# Minibinder variants against Lachnoclostridium CobU

The target is a truncated, putative cobalamin biosynthesis protein, CobU, from Lachnoclostridium.

Target sequence: MELVIGGRASGKLEYTMKVSGLAIDAVAESVIDETKQILNSLQDTIREWMKEDYSSLSDEEMITKYLGRLHGYIKKNPNCFIICDEVGLGVVPLEAIERSYREVVGRVLCELAKLSKKVHRVYYGIGAIIKDETNCTH

Starting binder sequence: NNSENMTWDEFIELAGEALTAKYGEDASPEQVYFGLIEMVEEDPGLAINAGRYLLQRVAESEEYRSAFKEIIANDKRKAIVLKAIAKAGSQ

Folding the sequences together gives this model.
């Protein structure tokens, strides 16, 4: 699995399609589809999940639940690309749910990065590889 | 001068963060080009990586190809861009 992160308008999807050689028909938009090798907009996936869970689950329970769903997807798609906006920088949100959202997304991304062969950070359509276990040459 | 020894990934993060701070996440190709040129003028050690970035975007993006053609038509900026590209091509 490879993780692709960056700002909202950084060109992450276009970058991912170029490096993977996959076309738009391989892309699931924010909803897990086990037939698709690219999951775009994971931050929106988590936001939709939290609409149901925020009132009844702690951050830790939500993180565990969402990682379980993502592990299921990765198991069926071991070479998938997961694309997510970087959240949690800038001004602290006034609303508790928005602070929880930042925490949950950040924690999920941290765990996904540990599972990833490569982590890419994208700026203006060009990615920097910030983790690469396939090219480690110590 | 350690900028000449900067890795590609280190350069992309440095330049990407600087350009994002100046222009926002959705900067135009012209803004990216002029921002990179300004960085090279202030630190010539960045020229190889900046040239490599420009070559890659021109190869991959019609939008960047069109912007490059307009910039090259302007003689005042042409020499800086072509010098960066030439240095990148010698790598």
């Amino acid at each position: 699995m490879e993780l692709v992160i960056g700002g909202r308008a950084s060109g992450k999807l276009e970058y991912t399609m170029k490096v993977s050689g996959l076309a738009i028909d391989a892309v699931a938009e924010s909803v897990i589809d086990e037939t698709k090798q690219i999951l775009n907009s994971l931050q929106d996936t988590i936001r939709e999940w939290m609409k149901e869970d925020y009132s009844s689950l702690s951050d830790e329970e939500m993180i565990t639940k969402y990682l379980g769903r993502l592990h299921g997807y990765i198991k069926k798609n071991p070479n998938c690309f997961i694309i997510c906006d970087e959240v949690g920088l800038g001004v602290v949100p006034l609303e508790a749910i928005e602070r929880s959202y930042r925490e949950v997304v950040g924690r999920v991304l941290c765990e996904l990065a540990k599972l990833s062969k490569k982590v890419h950070r994208v700026y203006y359509g060009i990615g920097a590889i910030i983790k690469d276990e396939t090219n480690c040459t110590h | 001068n350690n900028s000449e020894n900067m890795t590609w990934d280190e350069f992309i993060e440095l330049a990407g963060e600087a350009l994002t701070a100046k222009y926002g996440e959705d900067a135009s190709p012209e803004q990216v080009y002029f921002g990179l040129i300004e960085m090279v003028e202030e630190d010539p050690g960045l020229a190889i990586n900046a040239g490599r970035y420009l070559l890659q975007r021109v190869a991959e993006s019609e939008e960047y190809r069109s912007a490059f053609k307009e910039i090259i038509a302007n003689d005042k900026r042409k020499a800086i861009v072509l010098k960066a590209i030439a240095k990148a091509g010698s790598q």

All structures and binding changes here are computational predictions, and none has been measured.

## Design 1

Ile12→Tyr/Glu25→Trp/Val32→Tyr, made on the starting binder, is predicted to be deleterious. Originally, Ile12 in helix 1 rests against the target's Ile126 and Ala128, and Val32 in helix 2 meets the target's Tyr124. Glu25, in the loop between these helices, lies against the target's Gly7 and hydrogen bonds to its Arg8 backbone. The variant cannot be placed reliably. Three aromatic rings may crowd the interface, though none can be blamed individually.

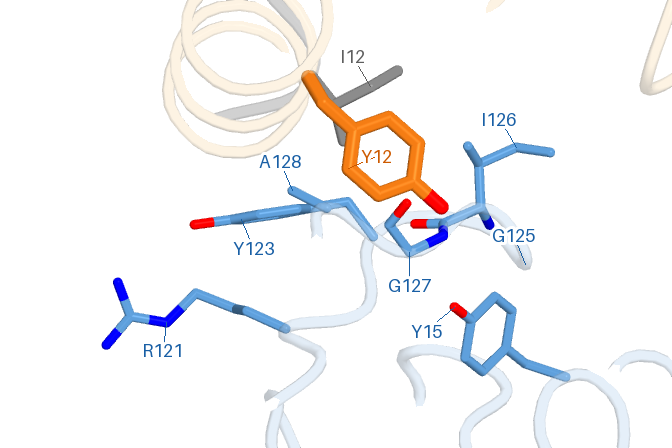
Ile12→Tyr is overlaid on the earlier pose near target Tyr123, Ile126 and Ala128, with the old side chain gray, the new one orange and the target blue. In every panel, a dashed line is a polar contact in that particular model; the text goes by what most predictions agree on, which may be fewer bonds.

## Design 2

Leu19→Met/Glu25→Ile/Glu60→Pro lowers predicted affinity relative to the start. In the starting binder, Leu19 in helix 1 touches the target's Tyr124 and makes a backbone hydrogen bond to it, while Glu60 in helix 3 forms a salt bridge with the target's Lys18. No dependable binding mode emerges for the variant. Proline cannot keep that bridge and may distort the helix, but the other edits could also contribute.

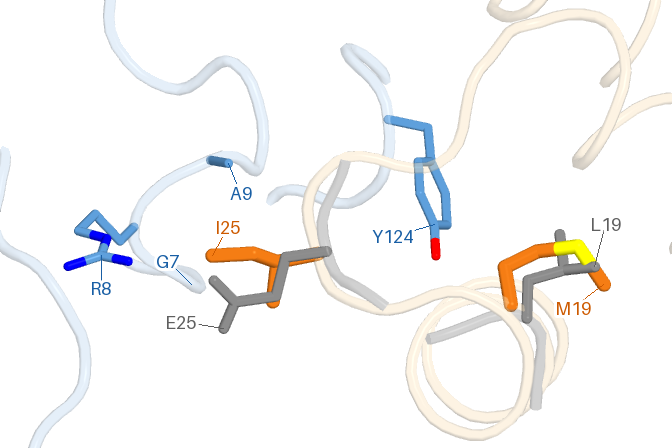
Glu25→Ile and Leu19→Met are overlaid on the earlier pose beside target Gly7, Arg8, Ala9 and Tyr124.

## Design 3

Glu13→Lys is expected to hurt. The binder's Glu13, in helix 1, forms a salt bridge with Arg121 on a target strand. Lysine would bring two positive charges together there, a plausible reason for the loss, although the variant's pose is too uncertain to confirm it.

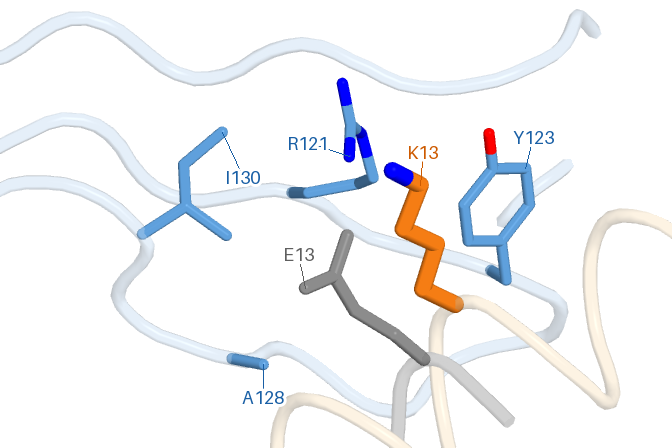
Glu13→Lys is shown with target Arg121, Tyr123, Ala128 and Ile130.

## Design 4

Arg57→Val gives a predicted loss. From helix 3, the binder's arginine hydrogen bonds to the backbone of target Tyr124 and lies along Gly125 and Ile126, though it also sits near the like charge of target Lys18. Valine would remove that repulsion, but it has little reach and no side-chain hydrogen bond donor. Without a trustworthy pose, it is unclear which difference matters.

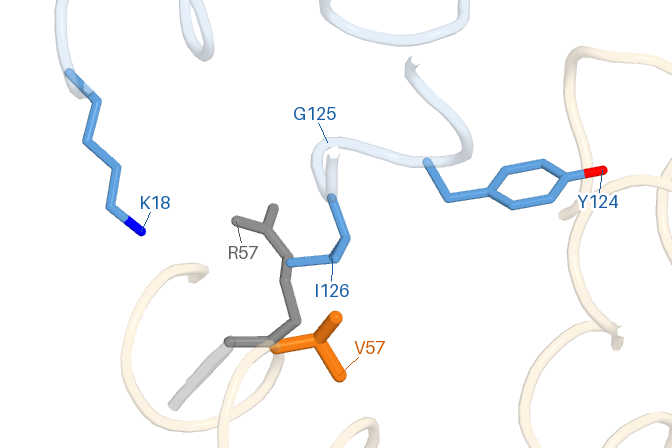
Arg57→Val is shown with target Lys18, Tyr124, Gly125 and Ile126.

## Design 5

For Gly24→Ile, the predicted effect is negative. Gly24 sits in the binder loop after helix 1, where its backbone hydrogen bonds to the target's Tyr124. The variant has no well-defined placement. Glycine allows backbone angles that a β-branched residue resists, so isoleucine may reshape the loop.

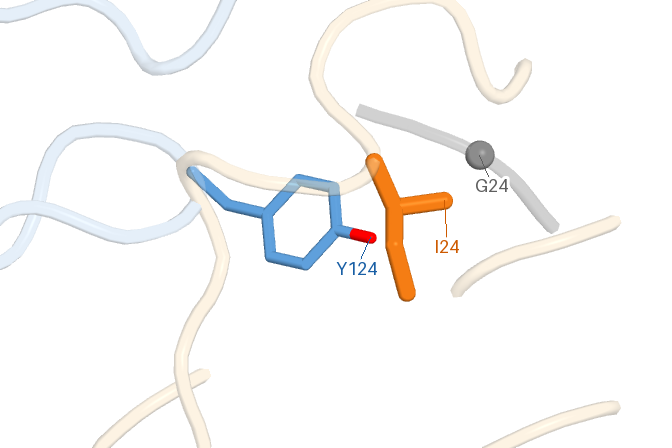
Gly24→Ile is overlaid on the earlier pose next to target Tyr124.

## Design 6

Trp8→Phe/Thr20→Lys/Tyr64→Phe is predicted to be deleterious. The binder's Trp8 in helix 1 and Tyr64 in helix 4 only graze the target, at Ile126 and Tyr124 respectively. Thr20 in helix 1 is more involved, hydrogen bonding to target Tyr124 through both backbone and side chain. Its replacement could matter, as could changes to the binder's own packing, but the modelled complex is too uncertain to tell.

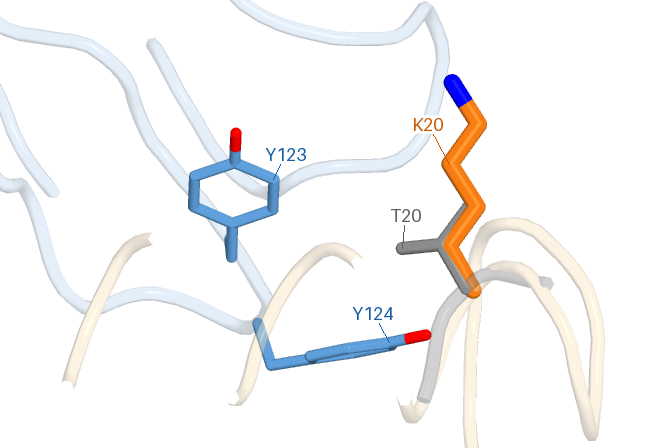
Thr20→Lys is overlaid on the earlier pose by target Tyr123 and Tyr124.

## Design 7

With Ile12→Trp/Leu19→Phe/Arg57→Gly, predicted affinity is lower, so the start remains the best design so far. Large rings replace the aliphatic side chains facing the target's Ile126, Ala128 and Tyr124, while glycine removes the arginine side chain and may loosen helix 3. The variant finds no convincing pose, so crowding and lost contacts are both possible explanations.

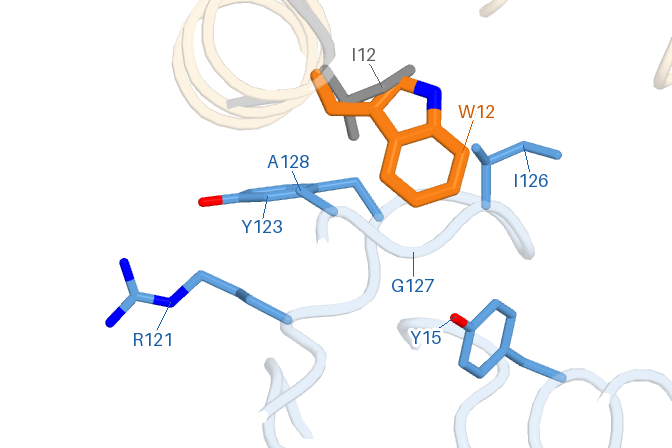
Ile12→Trp is overlaid on the earlier pose near target Tyr123, Ile126, Gly127 and Ala128.

## Design 8

Glu13→Val is predicted to be beneficial and is carried forward. The binder gives up its salt bridge to target Arg121, and valine makes only glancing contact with the target's Tyr123, Ala128 and Ile130. Such light contacts hardly explain the gain. Since valine outperforms glutamate and lysine falls below both, this largely hydrophobic patch may prefer a small, uncharged neighbour.

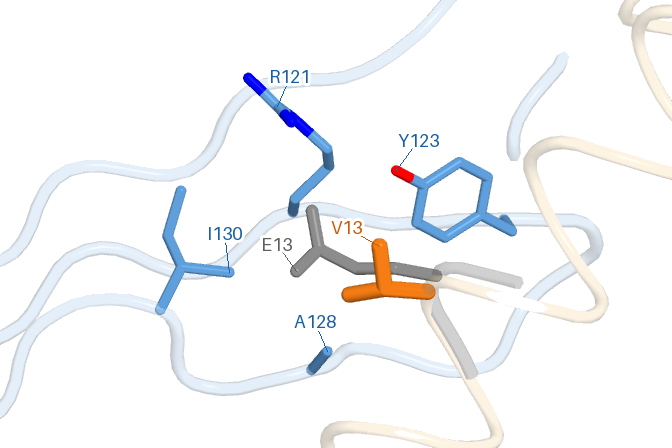
Glu13→Val is shown with target Arg121, Tyr123, Ala128 and Ile130.

## Design 9

Arg57→Ile brings a predicted gain and joins Val13 in the best design so far. Isoleucine stays against the target's Ile126 but loses the contact with Gly125 and the hydrogen bond to the Tyr124 backbone. Hydrophobic contact seems sufficient in this setting. Isoleucine reaches farther than the valine of design 4, but binder position 13 has also changed, so size may not explain their opposite outcomes.

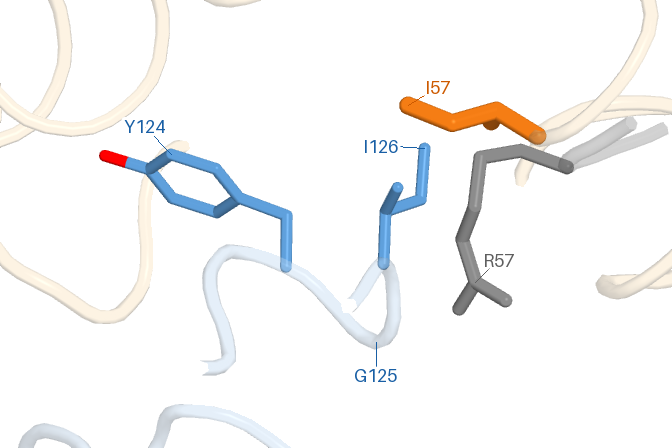
Arg57→Ile is shown with target Tyr124, Gly125 and Ile126.

## Design 10

Asp9→Phe has a negative predicted effect. In helix 1 of the binder, Asp9 sits against the target's Ala128 and Ile129 and hydrogen bonds to the Ile129 backbone. Phenylalanine touches the same residues but cannot make that bond, which suggests that this stretch of strand needs a polar partner more than extra hydrophobic surface.

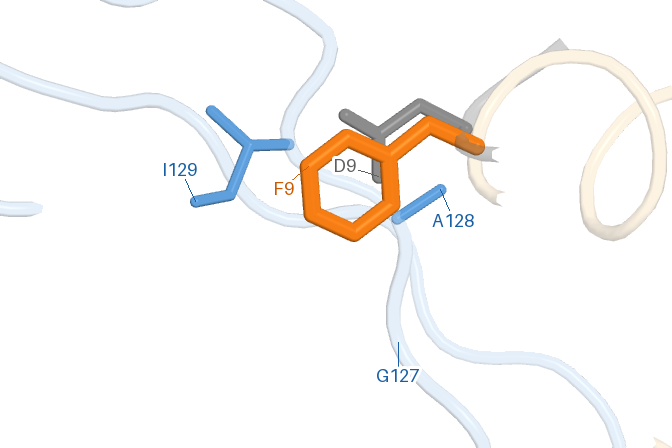
Asp9→Phe is shown with target Gly127, Ala128 and Ile129.

## Design 11

Leu19→Ile/Tyr53→Phe is expected to help, and both edits are kept. Each position retains its partner: Ile19 meets the target's Tyr124, and Phe53 in helix 3 meets the target's Ile126. Elsewhere, the binder's Ile12 gains contact with target Tyr123, while its loop residues Gly24 and Glu25 lose their links to the target's Tyr124, Gly7 and Arg8. The binder may be settling differently onto the hydrophobic surface, but neither edit can take the credit alone.

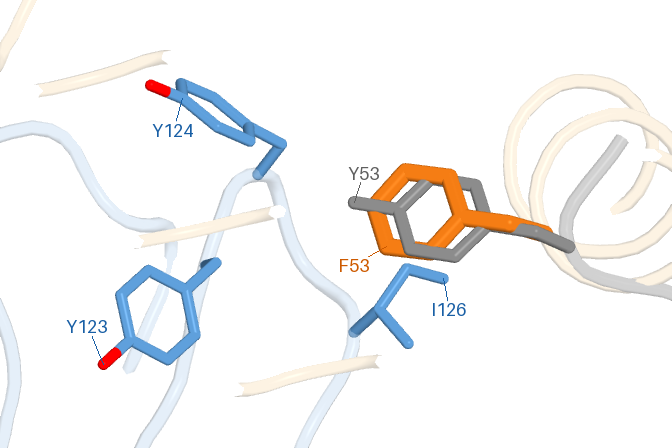
Tyr53→Phe is shown with target Tyr123, Tyr124 and Ile126.

## Design 12

Ile57→Arg, a return to the starting residue, raises predicted affinity and is retained. Isoleucine at this stage touches the target's Tyr124 and Ile126. Arginine keeps both, adds Gly125 and restores the hydrogen bond to the Tyr124 backbone. The binder's Thr20 and Gly24 also regain backbone hydrogen bonds to that tyrosine, while Ile12 leaves target Tyr123. Read alongside design 9, this suggests that the preference at position 57 depends on its surroundings, which now include Ile19 and Phe53.

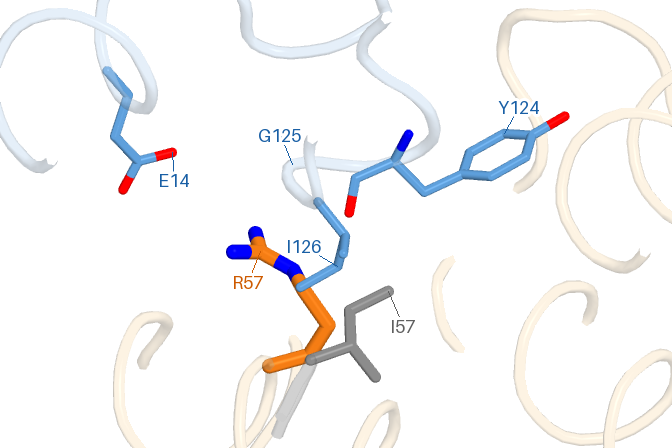
Ile57→Arg is shown with target Glu14, Tyr124, Gly125 and Ile126.

## Design 13

Phe53→Leu produces a large predicted loss. The phenyl ring rests on the target's Ile126, whereas leucine scarcely reaches it. The binder's Arg57 and Glu60 also lose their packing against target Tyr124 and Lys18, respectively. Hydrophobicity alone appears insufficient here, and the ring's size and shape probably help to seat helix 3.

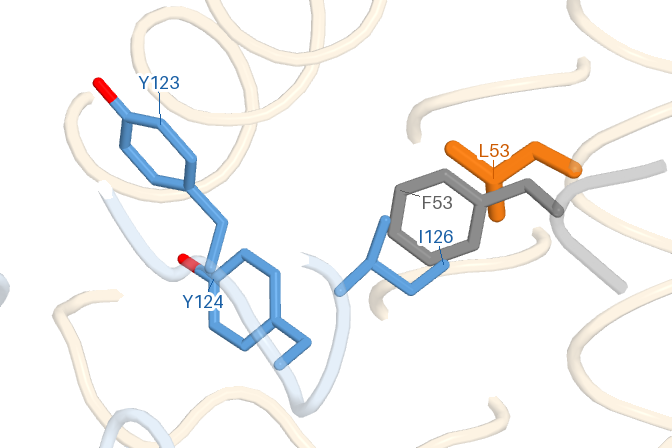
Phe53→Leu is shown with target Tyr123, Tyr124 and Ile126.

## Design 14

Ile12→Val/Phe34→Thr/Ile80→Lys has a positive predicted effect, and all three edits enter the best design so far. Val12 keeps contact with the target's Ile126 and Ala128 but no longer reaches Gly127. Binder positions 34 in helix 2 and 80 in helix 5 have no consistent contact with the target before or after. The contacts do not explain the gain, which could reflect an easier fit at position 12 or changes within the binder.

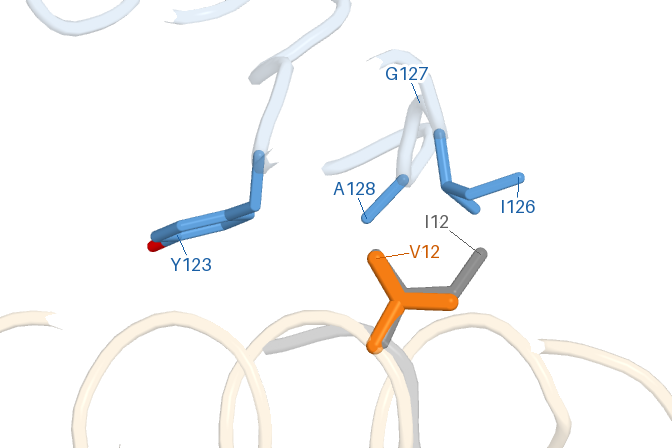
Ile12→Val is shown with target Tyr123, Ile126, Gly127 and Ala128.

## Design 15

Glu17→His/Asp26→Ile/Phe53→Tyr is predicted to be strongly deleterious. His17 in helix 1 touches and hydrogen bonds to the target's Tyr123, as glutamate does, and Ile26 in the loop only brushes the target's Arg8 and Ala9. Tyr53 stays on target Ile126 and adds a hydrogen bond to the Tyr123 backbone, but the binder's Arg57 loses its packing against target Tyr124. That contact also disappears in design 13, so it may matter, although these modest changes do not clearly account for so large a loss.

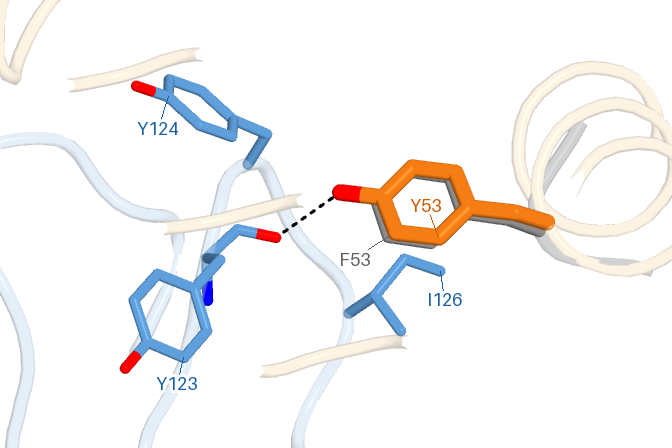
Phe53→Tyr is shown with target Tyr123, Tyr124 and Ile126.

## Design 16

Thr20→His/Leu55→Lys is predicted to be neutral and is not kept. His20 preserves the backbone hydrogen bond to target Tyr124 but loses the side-chain one, and position 55 in helix 3 has no persistent target partner either way. A salt bridge appears between binder Asp26 and target Arg8, perhaps offsetting the lost bond.

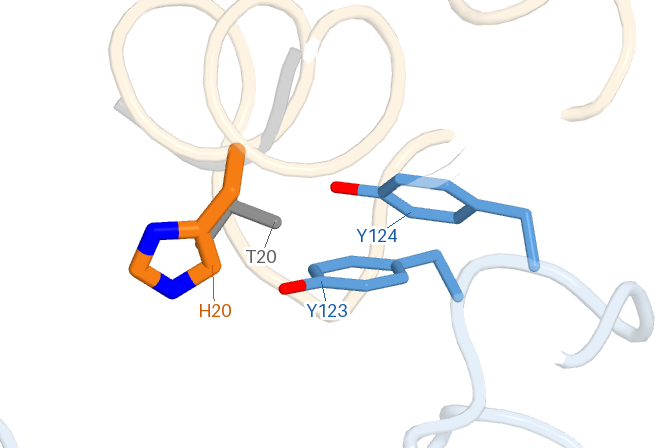
Thr20→His is shown with target Tyr123 and Tyr124.

## Design 17

Glu17→Asp leaves predicted affinity about the same, so glutamate stays. The shorter acid still lies against the target's Tyr123 and hydrogen bonds to it, suggesting that this position tolerates some variation in length.

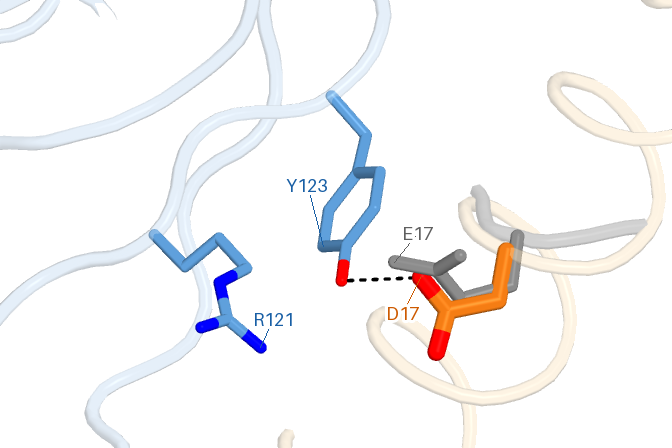
Glu17→Asp is shown with target Arg121 and Tyr123.

## Design 18

Asp9→Glu/Asp26→His/Arg57→Ala makes predicted affinity much lower. Glu9 remains against the target's Ala128 and Ile129 but loses the hydrogen bond to the backbone, while His26 makes closer contact with target Ala9. In the best design so far, Arg57 forms a salt bridge with target Glu14, bonds to the Tyr124 backbone and covers Tyr124 through Ile126. Alanine retains only a faint touch on Ile126. The losses at binder positions 9 and 57 are both plausible causes.

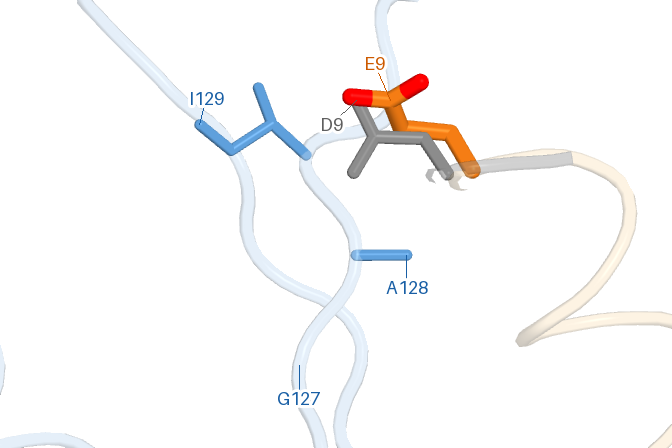
Asp9→Glu is shown with target Gly127, Ala128 and Ile129.

## Design 19

Val32→Arg/Gln56→Met is expected to hurt severely. Before the edits, the binder's Val32 sits against target Tyr124, and Gln56 in helix 3 against target Ile126. The variant cannot be positioned with confidence. A long, charged arginine may fit poorly beside the tyrosine ring, but as in design 1, the larger residue at position 32 is not tested alone.

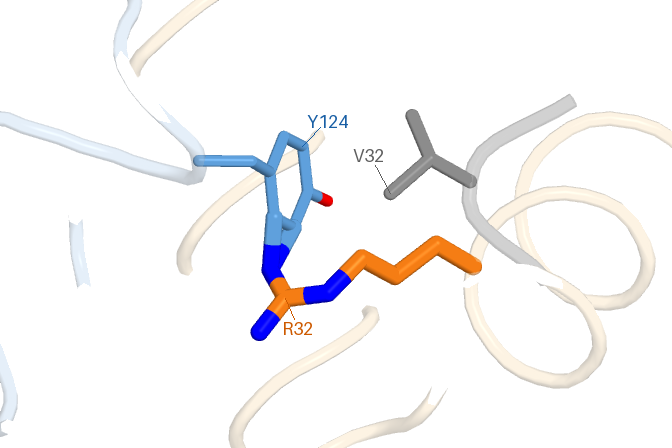
Val32→Arg is overlaid on the earlier pose next to target Tyr124.

## The final design

Design 14 is the best overall, with a confidently modelled interface and a large predicted gain over the start. It carries Ile12→Val/Glu13→Val/Leu19→Ile/Phe34→Thr/Tyr53→Phe/Ile80→Lys.

Final binder sequence: NNSENMTWDEFVVLAGEAITAKYGEDASPEQVYTGLIEMVEEDPGLAINAGRFLLQRVAESEEYRSAFKEIIANDKRKAKVLKAIAKAGSQ

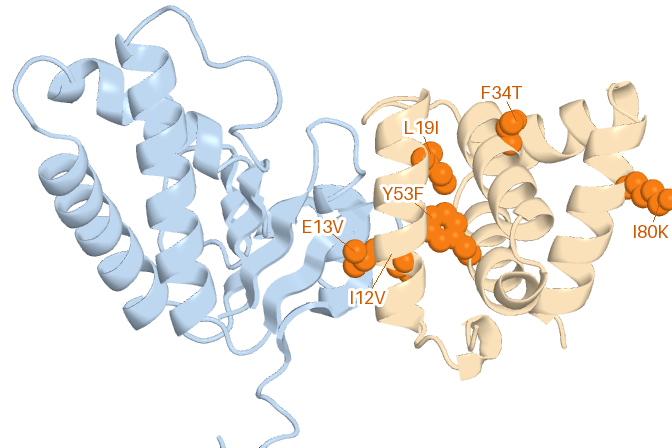
The final complex is shown with the target pale blue, the binder pale orange and the side chains that differ from the start as orange spheres.

## What this target wants from a binder

The predictions favor a binder that surrounds the target's Tyr124 and Ile126. Binder Ile19, Ala27 and Val32 give the tyrosine compact hydrophobic neighbours, while Thr20 and Gly24 supply hydrogen bonds. The isoleucine is covered by binder Trp8, Val12, Phe53, Gln56 and Arg57, with phenylalanine strongly preferred over leucine at position 53.

Around this centre, the modelled interface uses well-placed polar groups: aspartate at binder position 9 for the target's Ile129 backbone, either acid at 17 for its Tyr123, and glutamate at 60 for its Lys18. With Ile19 and Phe53 present, arginine is favored at 57, where it reaches the target's Tyr124 backbone and Glu14. Position 13 does better with valine than with either charged residue tried, even at the cost of a salt bridge.

The predictions argue against lysine at binder position 13, phenylalanine at 9, isoleucine in place of Gly24 and, in the settings tried, small residues at 57. Bulky side chains at 12 and 32 and proline at 60 also look unfavorable, though that evidence comes only from combined edits.